The target was a histidine-containing phosphotransfer protein from Rhynchospora pubera. Its site was a mostly helical surface, with hydrophobic side chains lying among polar and acidic ones, and the design set against it was a 67-residue minibinder.

Target sequence: MDVSQLQCTYSDLYSSIFSEGIVNEQFTVMQQLGDENDPCFVYEMAALFFNSVPTQIDELSKNLKQQVVEYKNIDVHVHTLKGASATFGAQRMINVCIDFLKYCCANDLQGCLKCIQQLNQEFLELKIKVEALFKVEKQIVAAGGSVPIVACKNT

Starting binder sequence: LLEQLRRAHKATIAEANRTLGDIADKIEAAKYSSGLYTMFVQEFKRTAEEYRGMIKRLEQLIAEAEQ

Computed backbone of the complex, before any changes:
């Protein structure tokens, strides 16, 4: 695949991630953190997020399976996950966290468990698409090409 | 010692997520004001670099302790 084809693939994937509401404008801010002095910073921040989410979802799931569910503790954990999602710009995960907090307030166990399932689904889709985007970006750079600047509208 | 490092690593990531998330909320709220937007983006970048440094140091110490 030549550089022009890679650049088109990148632009299409980038645009689709925004148009599908998977990420918001904060994702672009995250990508601005990388520069010539620290080109891997974005990948390292993304790795921290992606590596932390399965652990956080597992902790939430374990807490929801206890004989006496401490919804105050669940609330704190969901706020932490929402913060991480907001940092990365993971809009669909943010939306699930908002619903999750509503179910915590209502002591609605089934609602909380549904949100765990939704978080796993949204996380997997986000991770797959962002990692695909990063792979294409690395291929463009390795081929000596310029990474396209994609003008994405607000979602 | 290794367990203390792992707890500090986890706590630092949690703090980073909360703090950076609060700034990200400000950025989203300010996206129609170029002055506030720029200011919050720069705050986010500076803060992210500080947490990155602390987290990388902890990861380095954990890796050394595991050897």
């Amino acid at each position: 695949m030549d550089v022009s084809q890679l650049q088109c693939t990148y632009s299409d994937l980038y645009s689709s991630i925004f148009s599908e509401g998977i990420v918001n404008e904060q994702f672009t801010v995250m990508q601005q953190l990388g520069d010539e002095n620290d080109p891997c910073f974005v990948y390292e921040m993304a790795a921290l997020f992606f590596n932390s989410v399965p652990t956080q979802i597992d902790e939430l799931s374990k807490n929801l399976k206890q004989q006496v569910v401490e919804y105050k503790n669940i609330d704190v954990h969901v706020h932490t996950l929402k913060g991480a999602s907001a940092t990365f710009g993971a809009q669909r995960m943010i939306n699930v966290c908002i619903d999750f907090l509503k179910y915590c307030c209502a002591n609605d166990l089934q609602g909380c468990l549904k949100c765990i399932q939704q978080l796993n689904q949204e996380f997997l889709e986000l991770k797959i698409k962002v990692e695909a985007l990063f792979k294409v970006e690395k291929q463009i750079v390795a081929a000596g090409g310029s990474v396209p600047i994609v003008a994405c509208k607000n979602t | 010692l290794l367990e203390q490092l792992r707890r500090a690593h986890k706590a630092t990531i949690a703090e980073a997520n909360r703090t950076l998330g609060d700034i990200a909320d400000k950025i989203e709220a300010a996206k129609y004001s170029s002055g506030l937007y720029t200011m919050f983006v720069q705050e986010f970048k500076r803060t992210a670099e500080e947490y990155r440094g602390m987290i990388k140091r902890l990861e380095q110490l954990i890796a050394e302790a595991e050897q």

All structures here were computed, and each mutation's effect was judged from those predictions, with nothing measured.

The starting binder met the target with two helices. The first lay against the target's Gln26, Ala84, Ala86 and Thr87, while the second ran from the target's Val29 and Leu33 past Phe41 to Leu48. Each variant was made from the running best, initially this starting design, and compared with it.

Against the target, glutamate in place of Lys45 made for a worse predicted binder. The lysine, on the second helix, had rested against the target's Gln32 and Leu33, and the variant had no reliable bound arrangement. A negative charge may have been unwelcome near the target's acidic loop residues, Asp35 and Asp38.

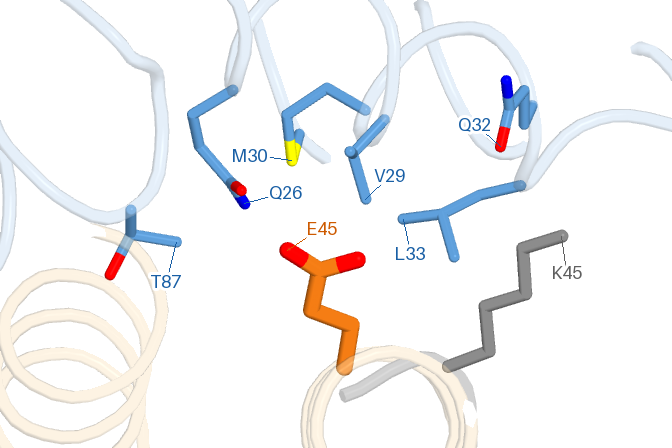
Glutamate (orange) in place of Lys45 (gray), laid onto the earlier design's pose, with target residues including Gln32 and Leu33 in blue. Only one of the repeated predictions is pictured each time, with dashes for its possible hydrogen bonds; the discussion ignores those that don't recur across predictions.

Serine in place of Ala48 was predicted to be neutral for binding, relative to the running best. One helical turn along from Lys45, both side chains touched the target's Phe41, so a small hydroxyl seemed tolerable but found no new partner. Alanine stayed.

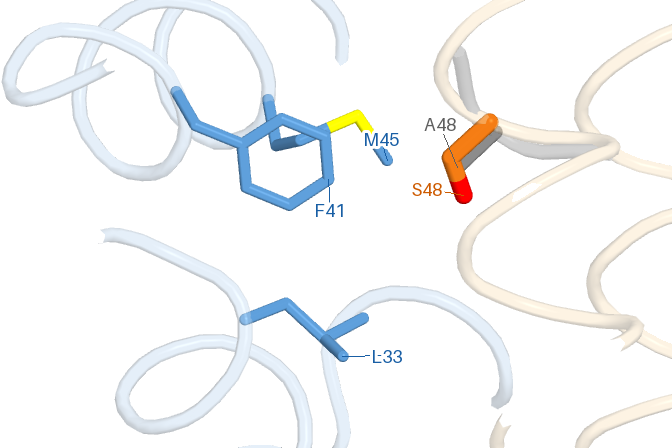
Serine in place of Ala48, with the target's Leu33, Phe41 and Met45.

Putting histidine in place of Phe44 hurt predicted binding. From the second helix, the phenyl ring had nestled among the target's Gln26, Val29, Met30, Leu33 and Thr87. The variant could not be placed with confidence, plausibly because a smaller, more polar ring suited this largely greasy patch poorly.

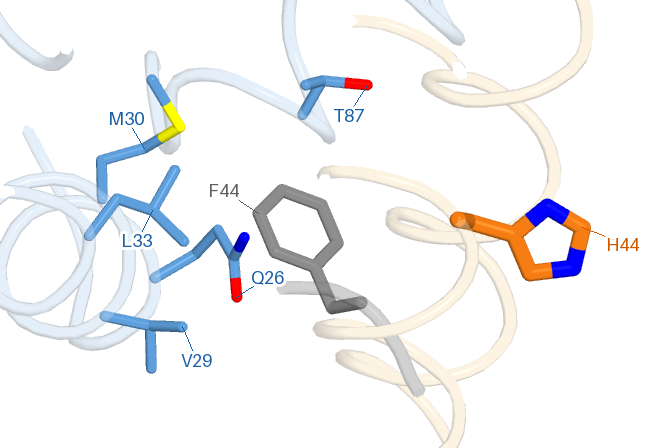
Histidine in place of Phe44, with the target's Gln26, Val29, Met30, Leu33 and Thr87.

Tyrosine in place of Glu28 was expected to leave the binder holding the target about as tightly. Neither residue at this first-helix position made a lasting contact with the target, and the mutation was not kept.

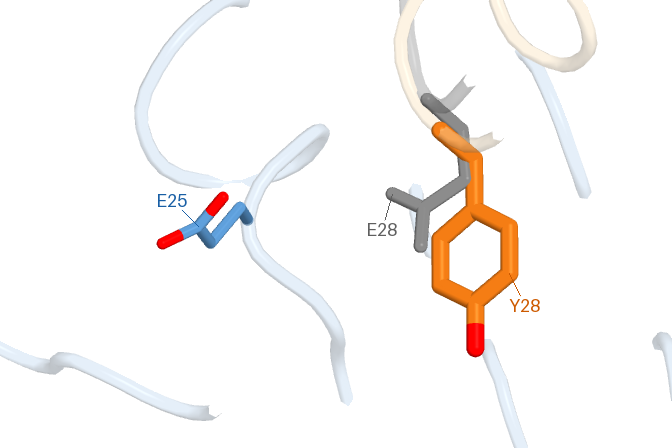
Tyrosine in place of Glu28, with the target's Glu25.

Arginine in place of Ala14 made for an essentially unchanged binder in the prediction. The alanine, on the first helix, had no consistent partner, and the longer arginine only grazed the target's Thr80. Elsewhere, the binder's Arg52 gained packing against the target's Asp38, without evident benefit.

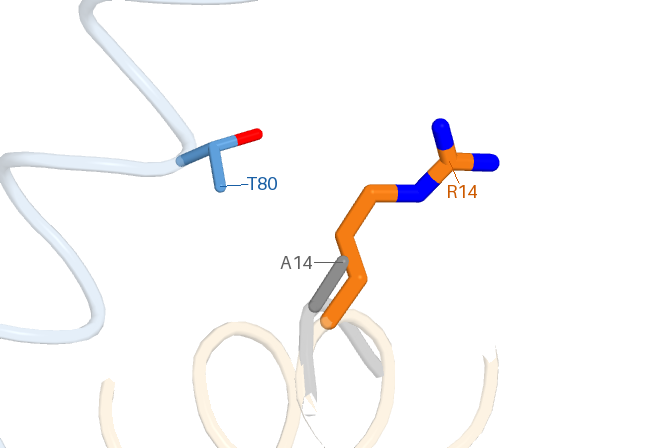
Arginine in place of Ala14, with the target's Thr80.

Tryptophan in place of Glu28 was computed to be detrimental to binding. No dependable complex emerged, although the glutamate had no stable contact to lose. Since tyrosine had been tolerated, the larger indole may have been hard to accommodate, but the contacts did not explain the result.

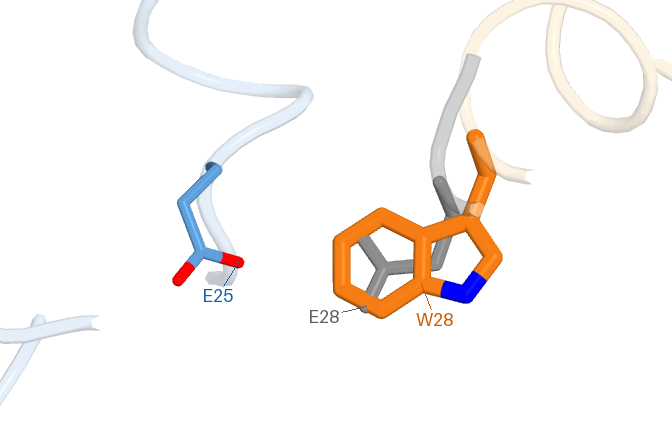
Tryptophan in place of Glu28, with the target's Glu25.

Putting phenylalanine in place of Ala14 was neutral for predicted binding. Unlike alanine, the ring settled against the target's Thr80, showing that an added contact need not improve a design. Ala14 was retained.

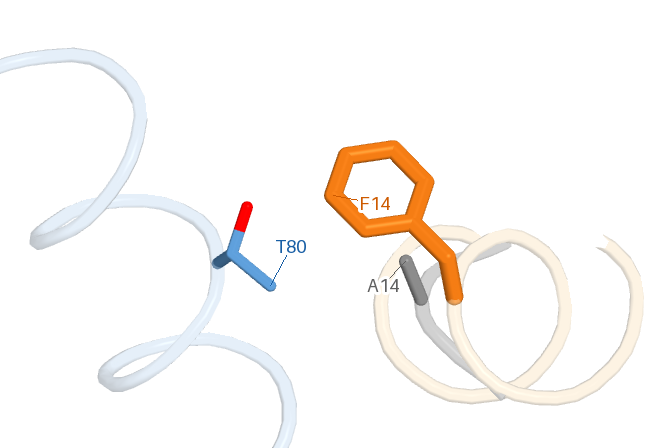
Phenylalanine in place of Ala14, with the target's Thr80.

Aspartate in place of Arg52 was expected to leave the binder holding the target less tightly. This second-helix arginine had formed salt bridges with the target's Asp38 and Glu44 and leaned on Phe41. The variant found no convincing fit, probably because a short acidic side chain covered little of that ring and faced like charges.

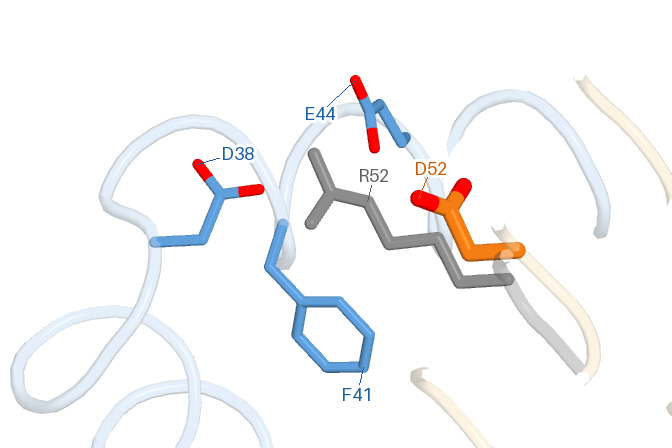
Aspartate in place of Arg52, with the target's Asp38, Phe41 and Glu44.

Lysine in place of Ala48 made for a worse modelled binder. Alanine had sat against the target's Phe41, whereas with lysine the binder's placement became uncertain. Burying a charge among hydrophobic residues means stripping away its water, a likely cost here.

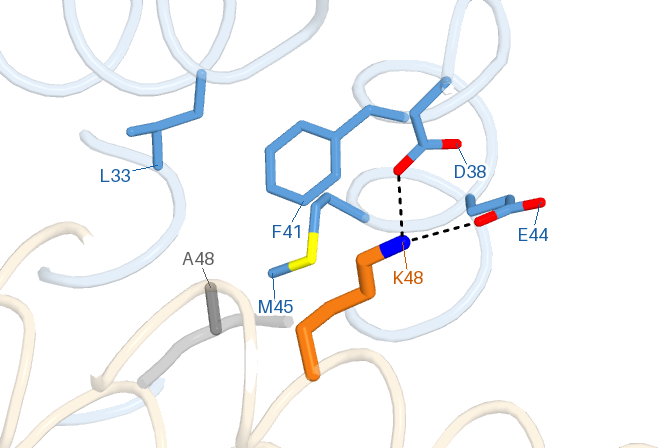
Lysine in place of Ala48, with target residues including Leu33, Phe41 and Met45.

Phenylalanine in place of Ile27 was predicted to be detrimental, relative to the running best. The isoleucine, on the first helix, had only brushed the target's Gln26, yet the variant gave no trustworthy complex. So slight a contact explained little, though the ring might have disturbed the binder's own packing.

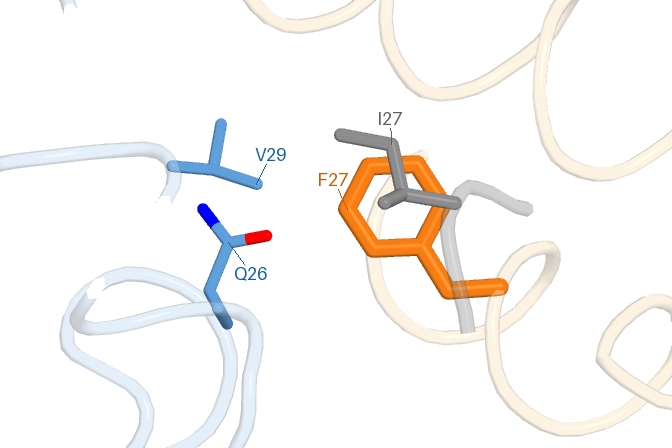
Phenylalanine in place of Ile27, with the target's Gln26 and Val29.

Putting methionine in place of Ala48 was neutral for computed binding. Methionine kept the contact with the target's Phe41 and also reached Met30, Leu33 and Met45. It was not adopted, but the fit of a long, flexible, uncharged side chain suggested that lysine's difficulty had been charge more than length.

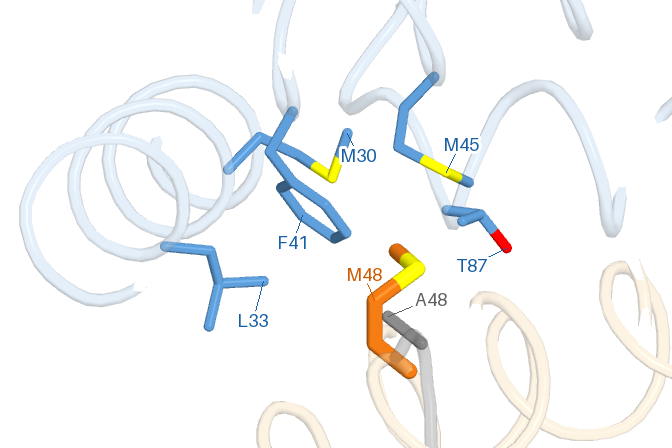
Methionine in place of Ala48, with target residues including Met30, Leu33, Phe41 and Met45.

Aspartate in place of Ile55 left the binder with a looser predicted hold. Isoleucine had made a hydrophobic contact from the second helix to the target's Leu48, and the variant lacked a well-defined bound position. Aspartate was presumably a poor partner for leucine, and it also tends to weaken helices.

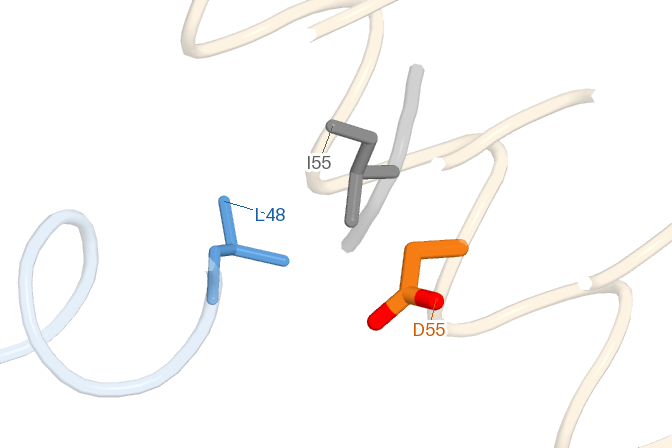
Aspartate in place of Ile55, with the target's Leu48.

Against the target, arginine in place of Glu49 made for a better predicted binder. The glutamate, on the second helix, had scarcely reached the target's Phe41, while arginine lay against it. Arginine pairs well with aromatic rings, and reversing the charge probably also suited the acidic loop nearby. This variant became the running best.

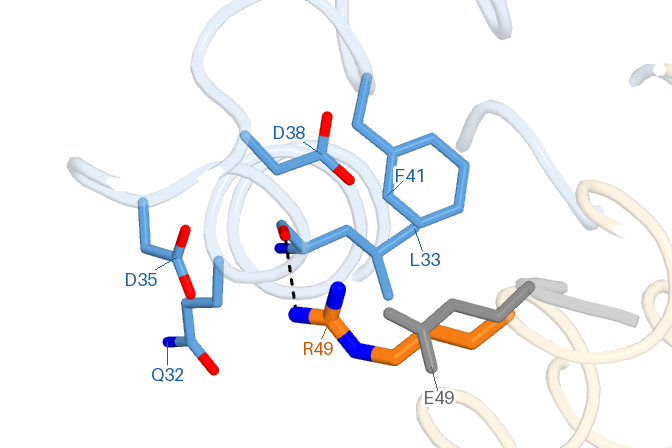
Arginine in place of Glu49, with target residues including Asp35, Asp38 and Phe41.

Glutamate in place of Ala48 was predicted to be strongly detrimental to binding. In the new running best, the alanine touched the target's Leu33; with glutamate, no reliable arrangement was found. Both charges had now fared badly where serine and methionine were tolerated, which pointed to a need for an uncharged residue.

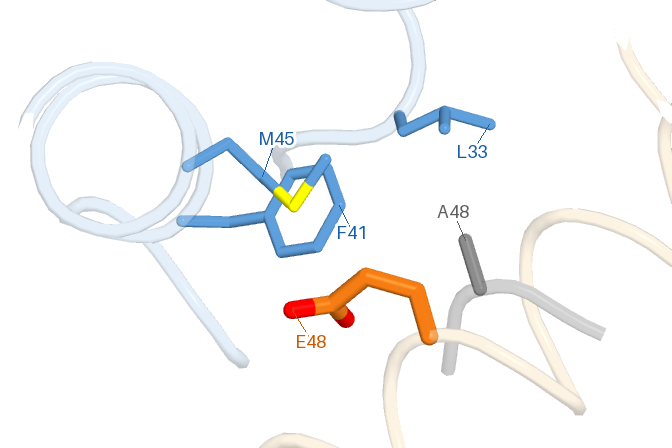
Glutamate in place of Ala48, with the target's Leu33, Phe41 and Met45.

Putting leucine in place of Arg52 helped predicted binding. The salt bridges to the target's Asp38 and Glu44 were lost, but leucine fitted against Phe41, Glu44 and Met45, and the binder's Ala48 regained its contact with Phe41. Read alongside the aspartate variant, this suggested that nonpolar packing was worth more here than salt bridges, which must compete with water. Leu52 joined Arg49 in the running best.

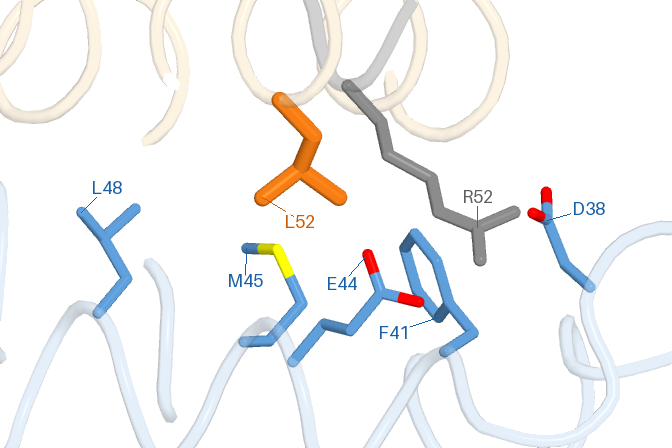
Leucine in place of Arg52, with target residues including Asp38, Phe41, Glu44 and Met45.

Phenylalanine in place of Leu52 was expected to leave the binder holding the target far less tightly. The ring met the same target residues as leucine, Phe41, Glu44 and Met45, so the contacts alone did not account for the loss. A larger, rigid, flat side chain may have matched the surface less well.

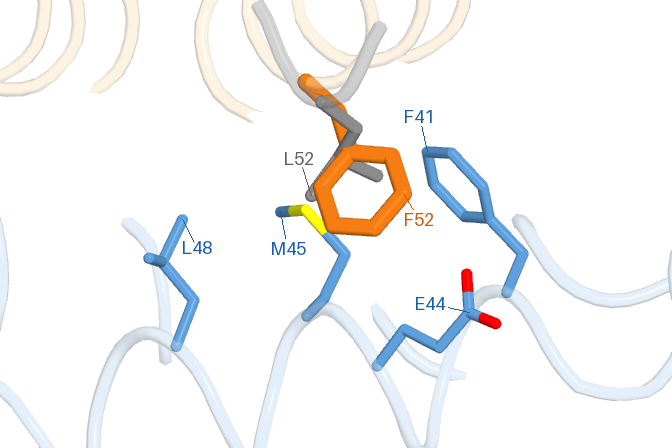
Phenylalanine in place of Leu52, with the target's Phe41, Glu44, Met45 and Leu48.

Tyrosine in place of Phe44 made for a far worse modelled binder. It preserved the ring's contacts in the running best, with the target's Leu33 and Thr87, and added a hydrogen bond to the Thr87 backbone. That bond perhaps failed to repay the cost of burying and fitting a hydroxyl. As with histidine, a more polar ring seemed unsuitable.

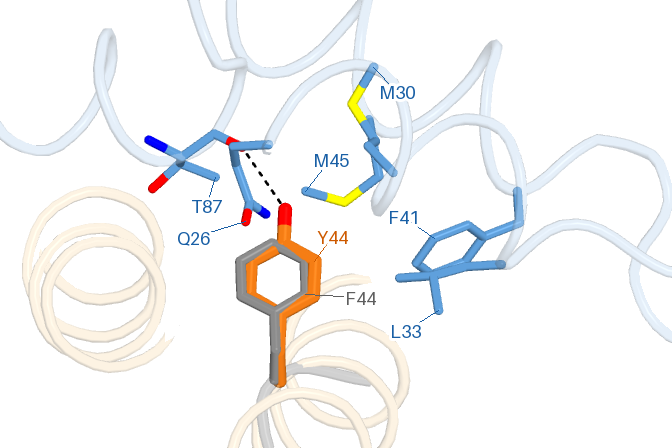
Tyrosine in place of Phe44, with target residues including Met30, Leu33 and Thr87.

Tryptophan in place of Asn17 was predicted to be highly beneficial, relative to the running best. There, the first-helix asparagine had touched only the target's Ala84. Tryptophan spread across the target's Leu48, Phe49, Ser52, Thr80, Ala84 and Thr87, and formed a hydrogen bond with Ser52. The broad indole probably filled a space between target helices that asparagine had left open, with its ring NH suited to a hydroxyl partner. The mutation was kept.

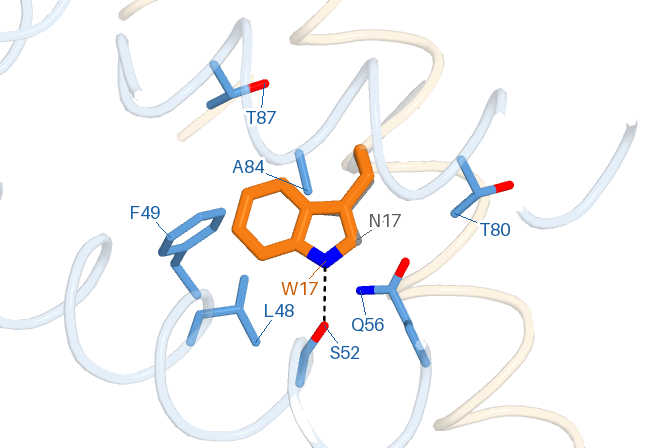
Tryptophan in place of Asn17, with target residues including Leu48, Phe49, Ser52, Thr80, Ala84 and Thr87.

The best design overall carried Trp17, Arg49 and Leu52. Its interface was modelled with confidence, and it was predicted to bind far better than the starting design.

Final binder sequence: LLEQLRRAHKATIAEAWRTLGDIADKIEAAKYSSGLYTMFVQEFKRTAREYLGMIKRLEQLIAEAEQ

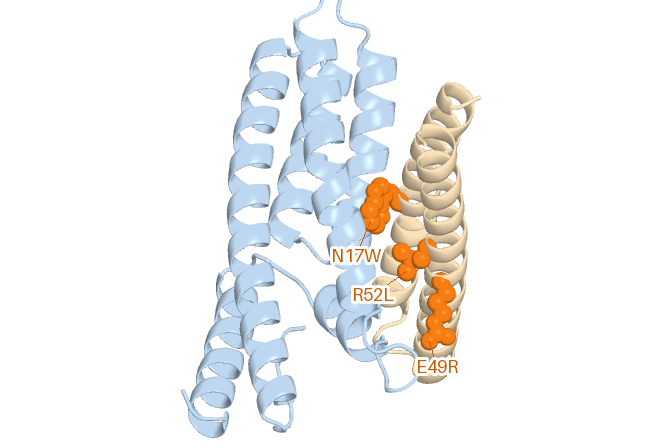
The whole final complex, with the target pale blue, the binder pale orange and the side chains that differ from the start as orange spheres.

The predictions favored a binder that covered this target's hydrophobic surface with closely fitting side chains. On the first helix, that meant tryptophan at position 17, reaching toward the target's Phe49 and Ser52. On the second, it meant phenylalanine at 44 against the target's Leu33 and Thr87, an uncharged residue at 48 and leucine at 52 against its Phe41 and Met45, and isoleucine at 55 against its Leu48.

Beside this patch, the predictions favored positive over negative charge at binder positions 45 and 49, where lysine and arginine both formed salt bridges with the target's Asp38 in the final complex. They disfavored acidic residues at binder positions 45, 52 and 55, either charge at 48, polar rings at 44, phenylalanine at 27 or 52, and tryptophan at 28, and they offered no reward for extra bulk at 14.